# A nanobody against a HigA family antidote

The target is an addiction module HigA family antidote from Bacteroidota.

Target sequence: MKRQMRNIHPGEILREEVIYANEISVTDAAEMLGISRQSLNKIIHEKSDITPEMSFRIAKVFGGTADIWANMQTKFNLQLAAEKTRELNLKPFDYKHSA

Starting nanobody (VHH): EVQLVESGGGLVQPGGSLTLSCAASGFTSSPIFMAWYRQAPGKKRELVAGVLVRGYSNYMDSVKGRFTISRDNAKNSVYLQMNSLRAEDTAVYYCAAQLPGSGGEYYWGQGTLVTVSS

Predicted starting complex, target first:
């Protein structure tokens, strides 16, 4: 059978590998990032995107580069959009014209 | 104490290949980010490639397609496969790691020299 590739939201990485793996409370992590607990909960439960600004905050506080965090979010969003778009029957615009 | 030990540097001809290795020890949790930096004489230290804990990576533009970073979390090691080496890749290469909760600070190795010359 085809191997299914998971579409991983960067919030999962932040939750599992950074916050939970290092026994940081969500409240403390949110304070370190300068956001509310509710805002962080949305991110780590994949209900909100990691914005470019948040990518810089995460990189500064927890590590990596802003590019890595932002690119993970973009890849996740593109994979979702590609799946939704594949279900549509969109037709290319024909830019050709007769002289 | 956190220690990073690089190996694999040396003299190589242009167009050649070299694999750098870095073993990390002395920490209680996997580094969130591991990276290779390089510094040529009279130049600023620059990020060559970095990899996050689950293998998400980033490269400087001049090495894309030639260099590959990878990590082995079980060994807390990071590798840099360098192909199609050029004279401008000559530098001291440093292994670096960030631990969660360190405020983004890097732990650094002592460096390994790579010389690309005829």
């Amino acid at each position: 059978m085809k191997r299914q590739m998971r579409n991983i939201h960067p919030g999962e990485i932040l939750r599992e590998e950074v916050i939970y793996a290092n026994e940081i409370s969500v409240t403390d992590a949110a304070e370190m990032l300068g956001i509310s607990r509710q805002s962080l909960n949305k991110i780590i439960h994949e209900k909100s995107d990691i914005t470019p600004e948040m990518s810089f905050r995460i990189a500064k506080v927890f590590g990596g580069t802003a590019d890595i965090w932002a690119n993970m979010q973009t890849k996740f969003n593109l994979q979702l959009a590609a799946e939704k778009t594949r279900e549509l029957n969109l037709k290319p615009f024909d830019y050709k014209h007769s002289a | 104490e956190v220690q990073l030990v690089e190996s694999g540097g040396g003299l190589v001809q242009p167009g050649g290949s070299l694999t750098l290795s870095c073993a990390a020890s002395g920490f209680t949790s996997s580094p969130i980010f591991m990276a290779w930096y390089r510094q040529a004489p009279g130049k600023k230290r620059e990020l060559v490639a970095g990899v996050l804990v689950r293998g998400y990576s980033n490269y400087m533009d001049s090495v894309k397609g030639r260099f590959t970073i990878s990590r082995d979390n079980a060994k807390n090691s990071v590798y840099l496969q360098m192909n199609s080496l050029r004279a401008e890749d000559t530098a001291v290469y440093y292994c670096a790691a960030q631990l969660p909760g360190s405020g983004g600070e890097y732990y650094w190795g002592q460096g390994t020299l790579v010389t690309v010359s005829s």

Residues are numbered sequentially along each chain, not by an antibody scheme. Every structure and binding outcome here comes from computation, and none from measurement.

The target site is mostly helical. It offers hydrophobic side chains (I13, V18, F62, I68, W69, M72), an acidic stretch (E12, E16, E17) and a loop at G63 to T65.

In the starting nanobody, CDR2 sets L52 against target I68, W69 and M72, Y56 against I13 and M72, and R54 among the acidic residues. In CDR1, I32 meets target V18, and F33 covers G64, T65 and I68. In CDR3, Q98 hydrogen-bonds to the backbone of target G64. Each trial alters the incumbent, the best design so far, and is compared with it.

## Trial 1

The change is R to K at position 54, in CDR2, and predicted binding is weaker. The arginine forms salt bridges with target E12 and E17, despite lying near the positive R6. Lysine keeps the E17 bridge and the packing against I13 and E17, but loses E12, while binder Y56 loses target I13. Arginine's longer, forked side chain probably spans the carboxylates better in this pose.

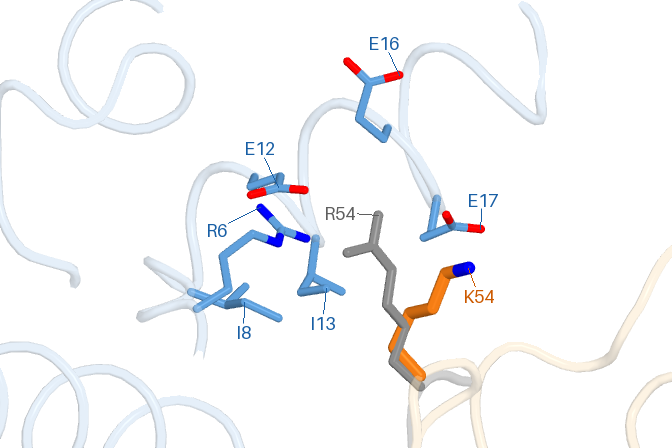
R to K at position 54, with the old side chain gray, the new one orange, and target residues including E12, I13 and E17 blue. The close-ups each come from a single predicted structure, whose polar contacts are dashed; a bond that most other predictions lack is treated as absent in the text.

## Trial 2

G to S at position 101, in CDR3, is predicted to be tolerated, with no gain. Glycine only grazes target V61, and serine finds no lasting partner. The backbone hydrogen bond between binder G104 and target K60 disappears, which suggests that it contributes little. The incumbent stays.

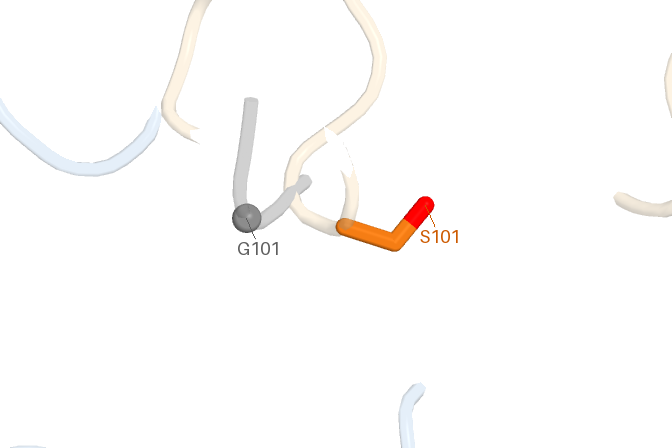
G to S at position 101, with no target residue near enough to draw.

## Trial 3

This trial combines L to Y at position 52, R to P at position 54 and P to T at position 100. Predicted binding is far weaker. The original residues meet the target's hydrophobic patch, acidic stretch and N22, respectively. The variant cannot be placed reliably, so its contacts are unknown. Proline cannot form salt bridges and may distort CDR2, but no single change can be blamed.

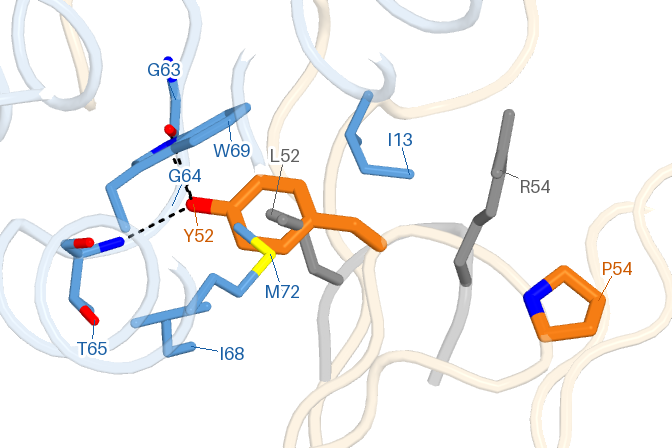
L to Y at position 52 and R to P at position 54, with target I13, I68, W69 and M72.

## Trial 4

F to I at position 33, Y to A at position 56 and P to L at position 100 are together computed to be highly unfavorable. No dependable pose emerges. The changes remove the rings that cover target G64, T65, I68, I13 and M72, along with the proline against N22. Lost packing is a plausible cause, though the effects cannot be separated.

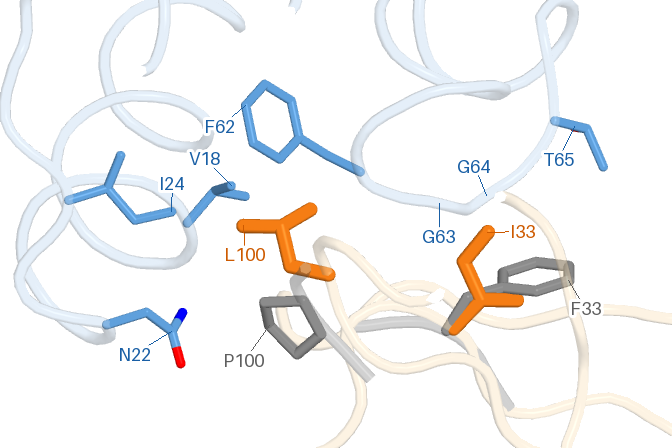
F to I at position 33 and P to L at position 100, laid onto the earlier pose near target N22, F62 and G64.

## Trial 5

G to Y at position 104, in CDR3, leaves predicted binding about the same. The backbone hydrogen bond to target K60 gives way to packing against V61 and F62. There appears to be room for a large ring, but the exchange brings no advantage, and glycine stays.

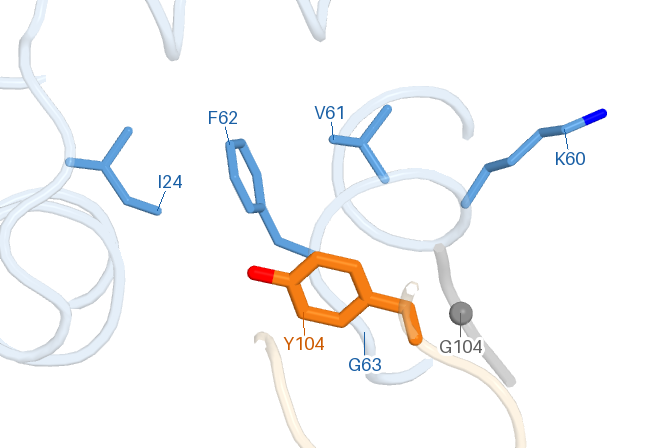
G to Y at position 104, beside target K60, V61 and F62.

## Trial 6

P to Q at position 100 is expected to reduce affinity. Proline rests against target N22, whereas glutamine only brushes E17 and N22. The bond from binder G104 to target K60 also goes, but that loss is tolerated in trials 2 and 5. The likelier cause is the replacement of compact nonpolar packing with a flexible polar chain.

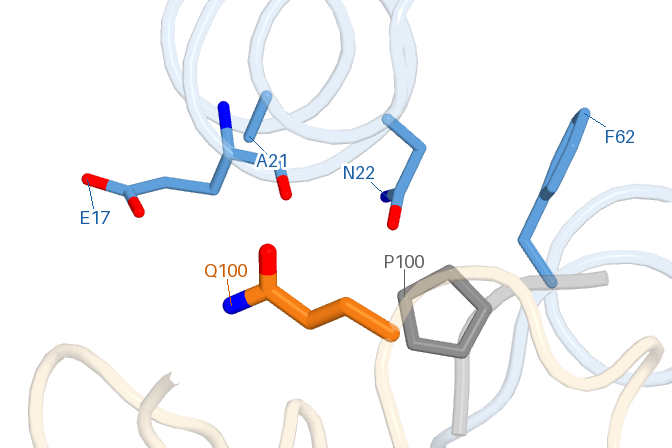
P to Q at position 100, near target E17, A21 and N22.

## Trial 7

G to E at position 104 is predicted to be damaging. Glutamate lies against target K60 and forms a salt bridge with it, replacing the backbone hydrogen bond. These contacts do not explain the decline. One possibility is that the ion pair fails to repay the cost of stripping water from its charges.

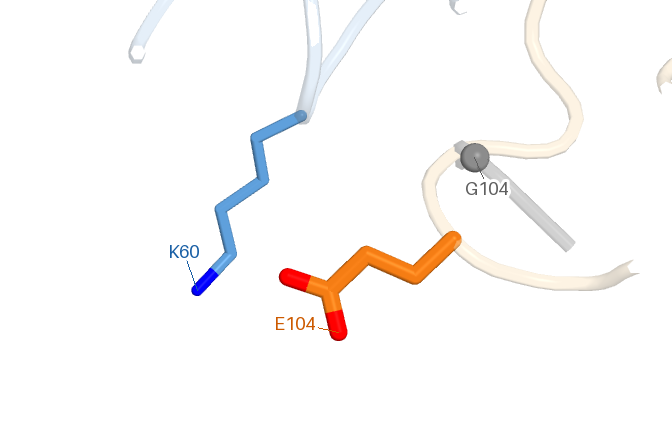
G to E at position 104, with target K60.

## Trial 8

With L to F at position 52, predicted binding is stronger, and this variant becomes the incumbent. Like leucine, phenylalanine contacts target I68 and W69, but it leaves M72 and reaches E17 and G64.

The pose shifts as well. Binder I32 gains target F62, framework L47 meets target I68, and the backbone of binder V53 hydrogen-bonds to target E17. Binder F33 leaves target T65, and binder R54 loses both its E12 bridge and its proximity to R6. The larger ring seems to seat the nanobody better, so the benefit may be spread across the interface.

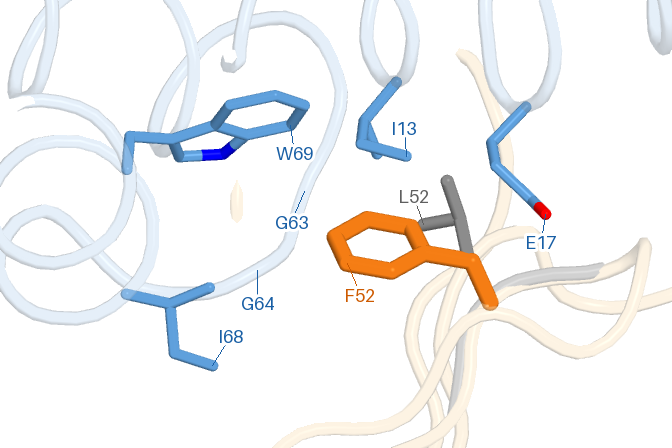
L to F at position 52, with the old binder laid onto the new pose near target E17, G64, I68 and W69.

## Trial 9

The changes are F to P at position 33, S to T at position 57 and G to F at position 103. They are expected to reduce affinity sharply, and the variant has no trustworthy pose. In the incumbent, F33 lies on target G64 and I68, while S57 and G103 make little or no contact. This makes the proline a natural suspect, although the trial does not isolate it.

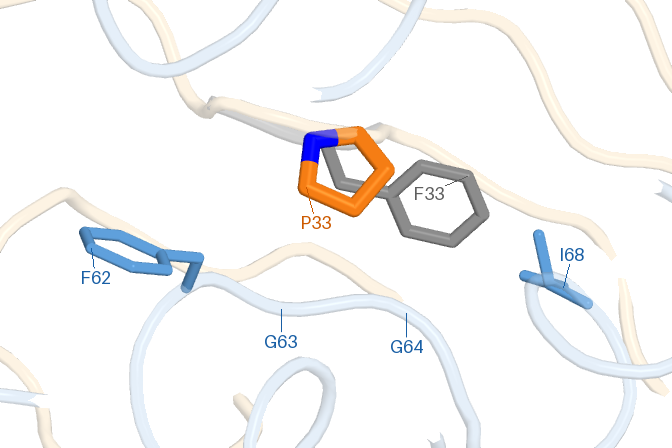
F to P at position 33, near target F62, G64 and I68.

## Trial 10

Y to F at position 56 is computed to be neutral, and the incumbent stays. In the shifted pose, tyrosine touches target I8, I13, E17 and M72, and its backbone hydrogen-bonds to E17. Phenylalanine keeps everything except I8, so the hydroxyl appears dispensable.

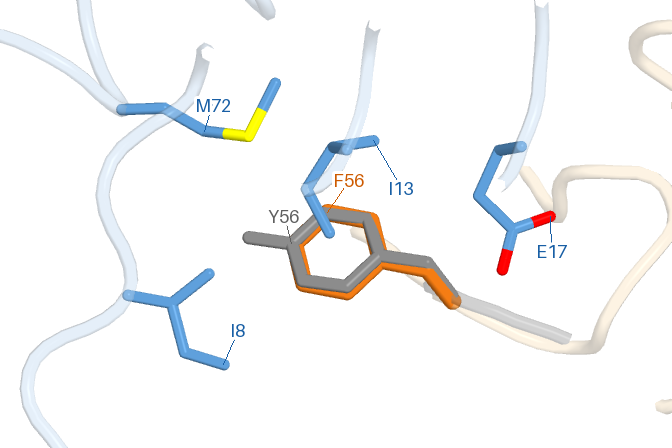
Y to F at position 56, among target I8, I13, E17 and M72.

## Trial 11

S to R at position 30, Y to F at position 56 and P to I at position 100 are jointly predicted to be advantageous, and all are carried forward. Where serine has no stable contact, R30 hydrogen-bonds to the backbone of target A21. I100 packs against target N22, which proline only skims in this pose. F56 behaves as in trial 10, and the backbone of binder G55 gains a hydrogen bond to target E17.

Because the change at 56 is neutral alone, the gain probably involves position 30, position 100 or the combination.

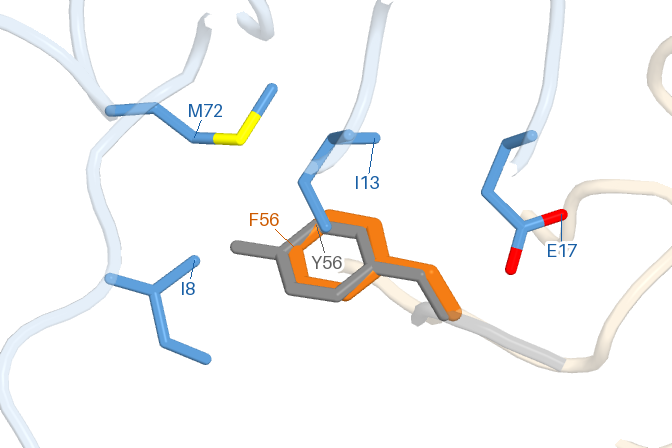
Y to F at position 56, shown with target I8, I13, E17 and M72.

## Trial 12

Y to F at position 106, in CDR3, is expected to enhance affinity, and it joins the incumbent. Tyrosine makes only glancing contact with target G64 and T65, whereas phenylalanine settles against T65. Removing the hydroxyl may let the ring approach the loop without burying a polar group.

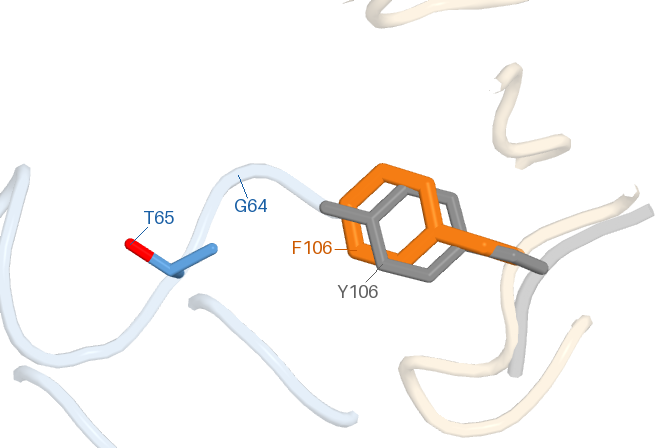
Y to F at position 106, beside target G64 and T65.

## Trial 13

R to K at position 54 now leaves predicted binding essentially unchanged, and arginine stays. Both residues form a salt bridge with target E16, pack against E17 and A21, and hydrogen-bond to E17 through their backbone. Lysine gives up target Y20 and a hydrogen bond to the E16 backbone. Unlike in trial 1, it sacrifices no salt bridge, which may explain why the same change fares differently in this pose.

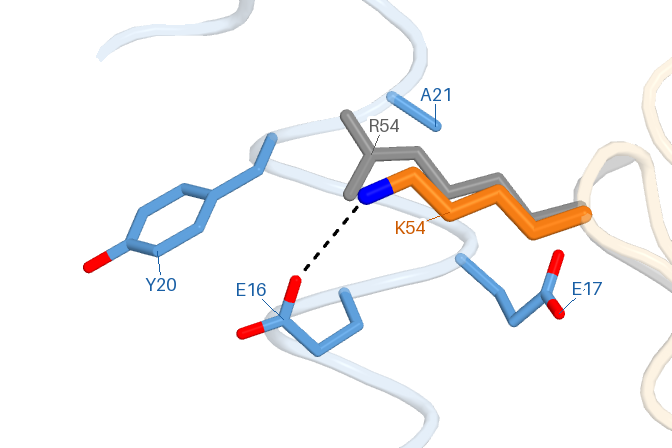
R to K at position 54, with target E16, E17, Y20 and A21.

## Trial 14

R to I at position 30, G to H at position 55 and G to H at position 104 make predicted binding much weaker. I30 loses the hydrogen bond to target A21. H55 keeps the backbone bond to target E17, H104 packs against and hydrogen-bonds to target K60, and binder I100 gains target F62. The contacts hardly account for so large a decline. Losing the arginine or the backbone freedom of the glycines may contribute.

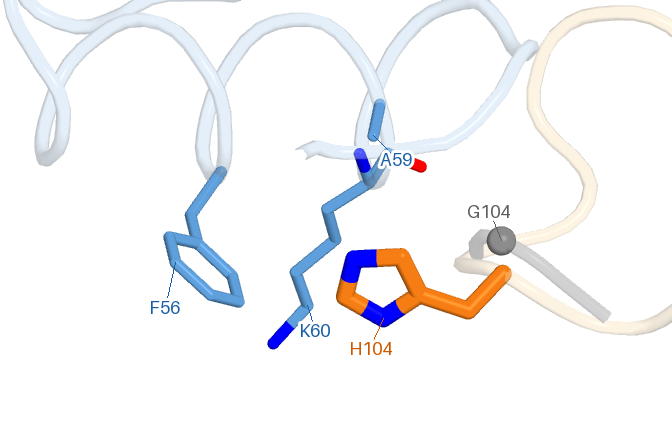
G to H at position 104, near target F56, A59 and K60.

## Trial 15

I to H at position 32, F to N at position 52 and F to L at position 56 are predicted to be severely damaging as a set. In the incumbent, I32 covers target V18 and F62, F52 meets E17, G64 and W69, and F56 spans I8, I13, E17 and M72. The variant has no reliable placement. More polar or smaller side chains presumably undo this largely hydrophobic core.

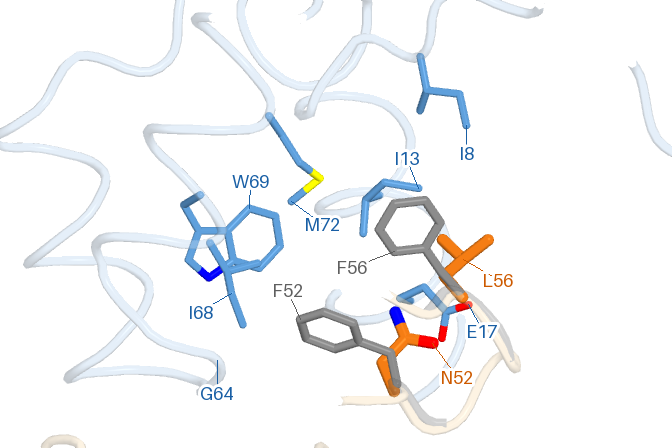
F to N at position 52 and F to L at position 56, laid onto the earlier pose near target I13, E17, W69 and M72.

## Trial 16

F to H at position 56 is predicted to be tolerated, but does not displace the incumbent. Histidine loses target I8 and M72 while retaining the packing against I13 and E17 and the backbone bond to E17. Tyrosine, phenylalanine and histidine all fare similarly here, which suggests that a flat ring over I13 and E17 is enough.

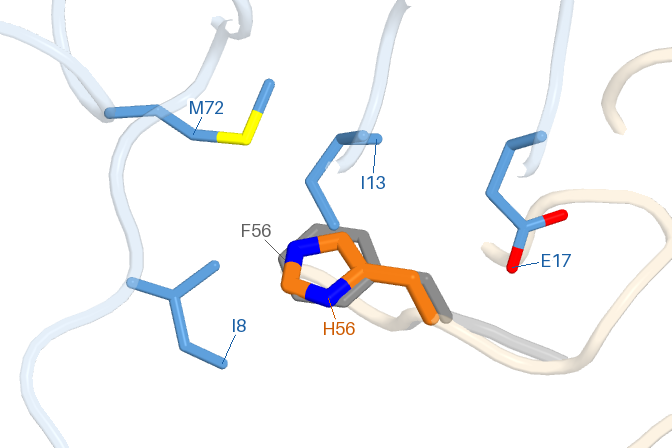
F to H at position 56, among target I8, I13, E17 and M72.

## Trial 17

The combination of F to R at position 56, I to V at position 100 and G to V at position 104 is computed to be strongly unfavorable. It replaces the ring on target I13 with a charged chain, shortens the residue against N22 and adds a branched side chain near K60. Without a credible pose, the cause remains unresolved.

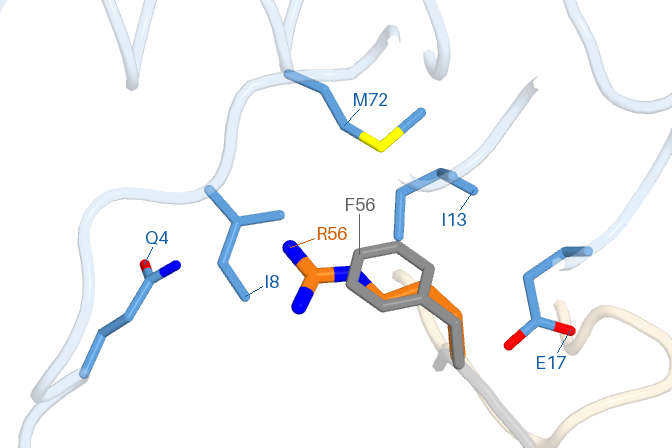
F to R at position 56, with target Q4, I8, I13, E17 and M72.

## The resulting design

The best design is the incumbent from trial 12, with far stronger predicted binding than the start and a confidently modelled interface. It carries S to R at position 30, L to F at 52, Y to F at 56, P to I at 100 and Y to F at 106.

Final sequence: EVQLVESGGGLVQPGGSLTLSCAASGFTSRPIFMAWYRQAPGKKRELVAGVFVRGFSNYMDSVKGRFTISRDNAKNSVYLQMNSLRAEDTAVYYCAAQLIGSGGEFYWGQGTLVTVSS

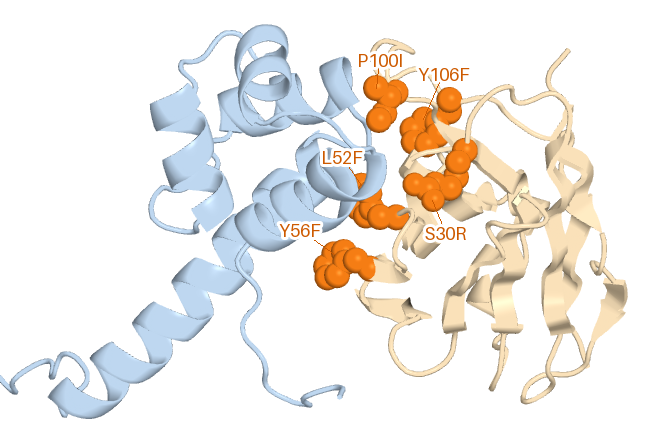
The whole final complex, with the target pale blue, the binder pale orange and the side chains that differ from the start as orange spheres.

## What this target wants

The predictions favor an aromatic, largely nonpolar binding face. The clearest evidence is for phenylalanine at binder position 52, against target E17, G64 and W69, and at 106, against T65. Binder I32, F33 and L47 extend this face over target V18, F62 and I68, though none is tested alone. Position 56 accepts any of the rings tried.

Around this core, the backbone of binder residues 53 to 56 hydrogen-bonds to target E17, and either arginine or lysine at 54 pairs with E16 in the final pose. Binder Q98 holds the backbone of target G64. Binder R30 and I100, which reach target A21 and N22, are favored as part of a combination.

The predictions disfavor glutamine at 100 and glutamate at 104, at least in the starting pose. They weigh heavily against the combinations that remove rings from 33, 52 or 56, put proline at 33 or 54, or replace R30 together with the glycines at 55 and 104.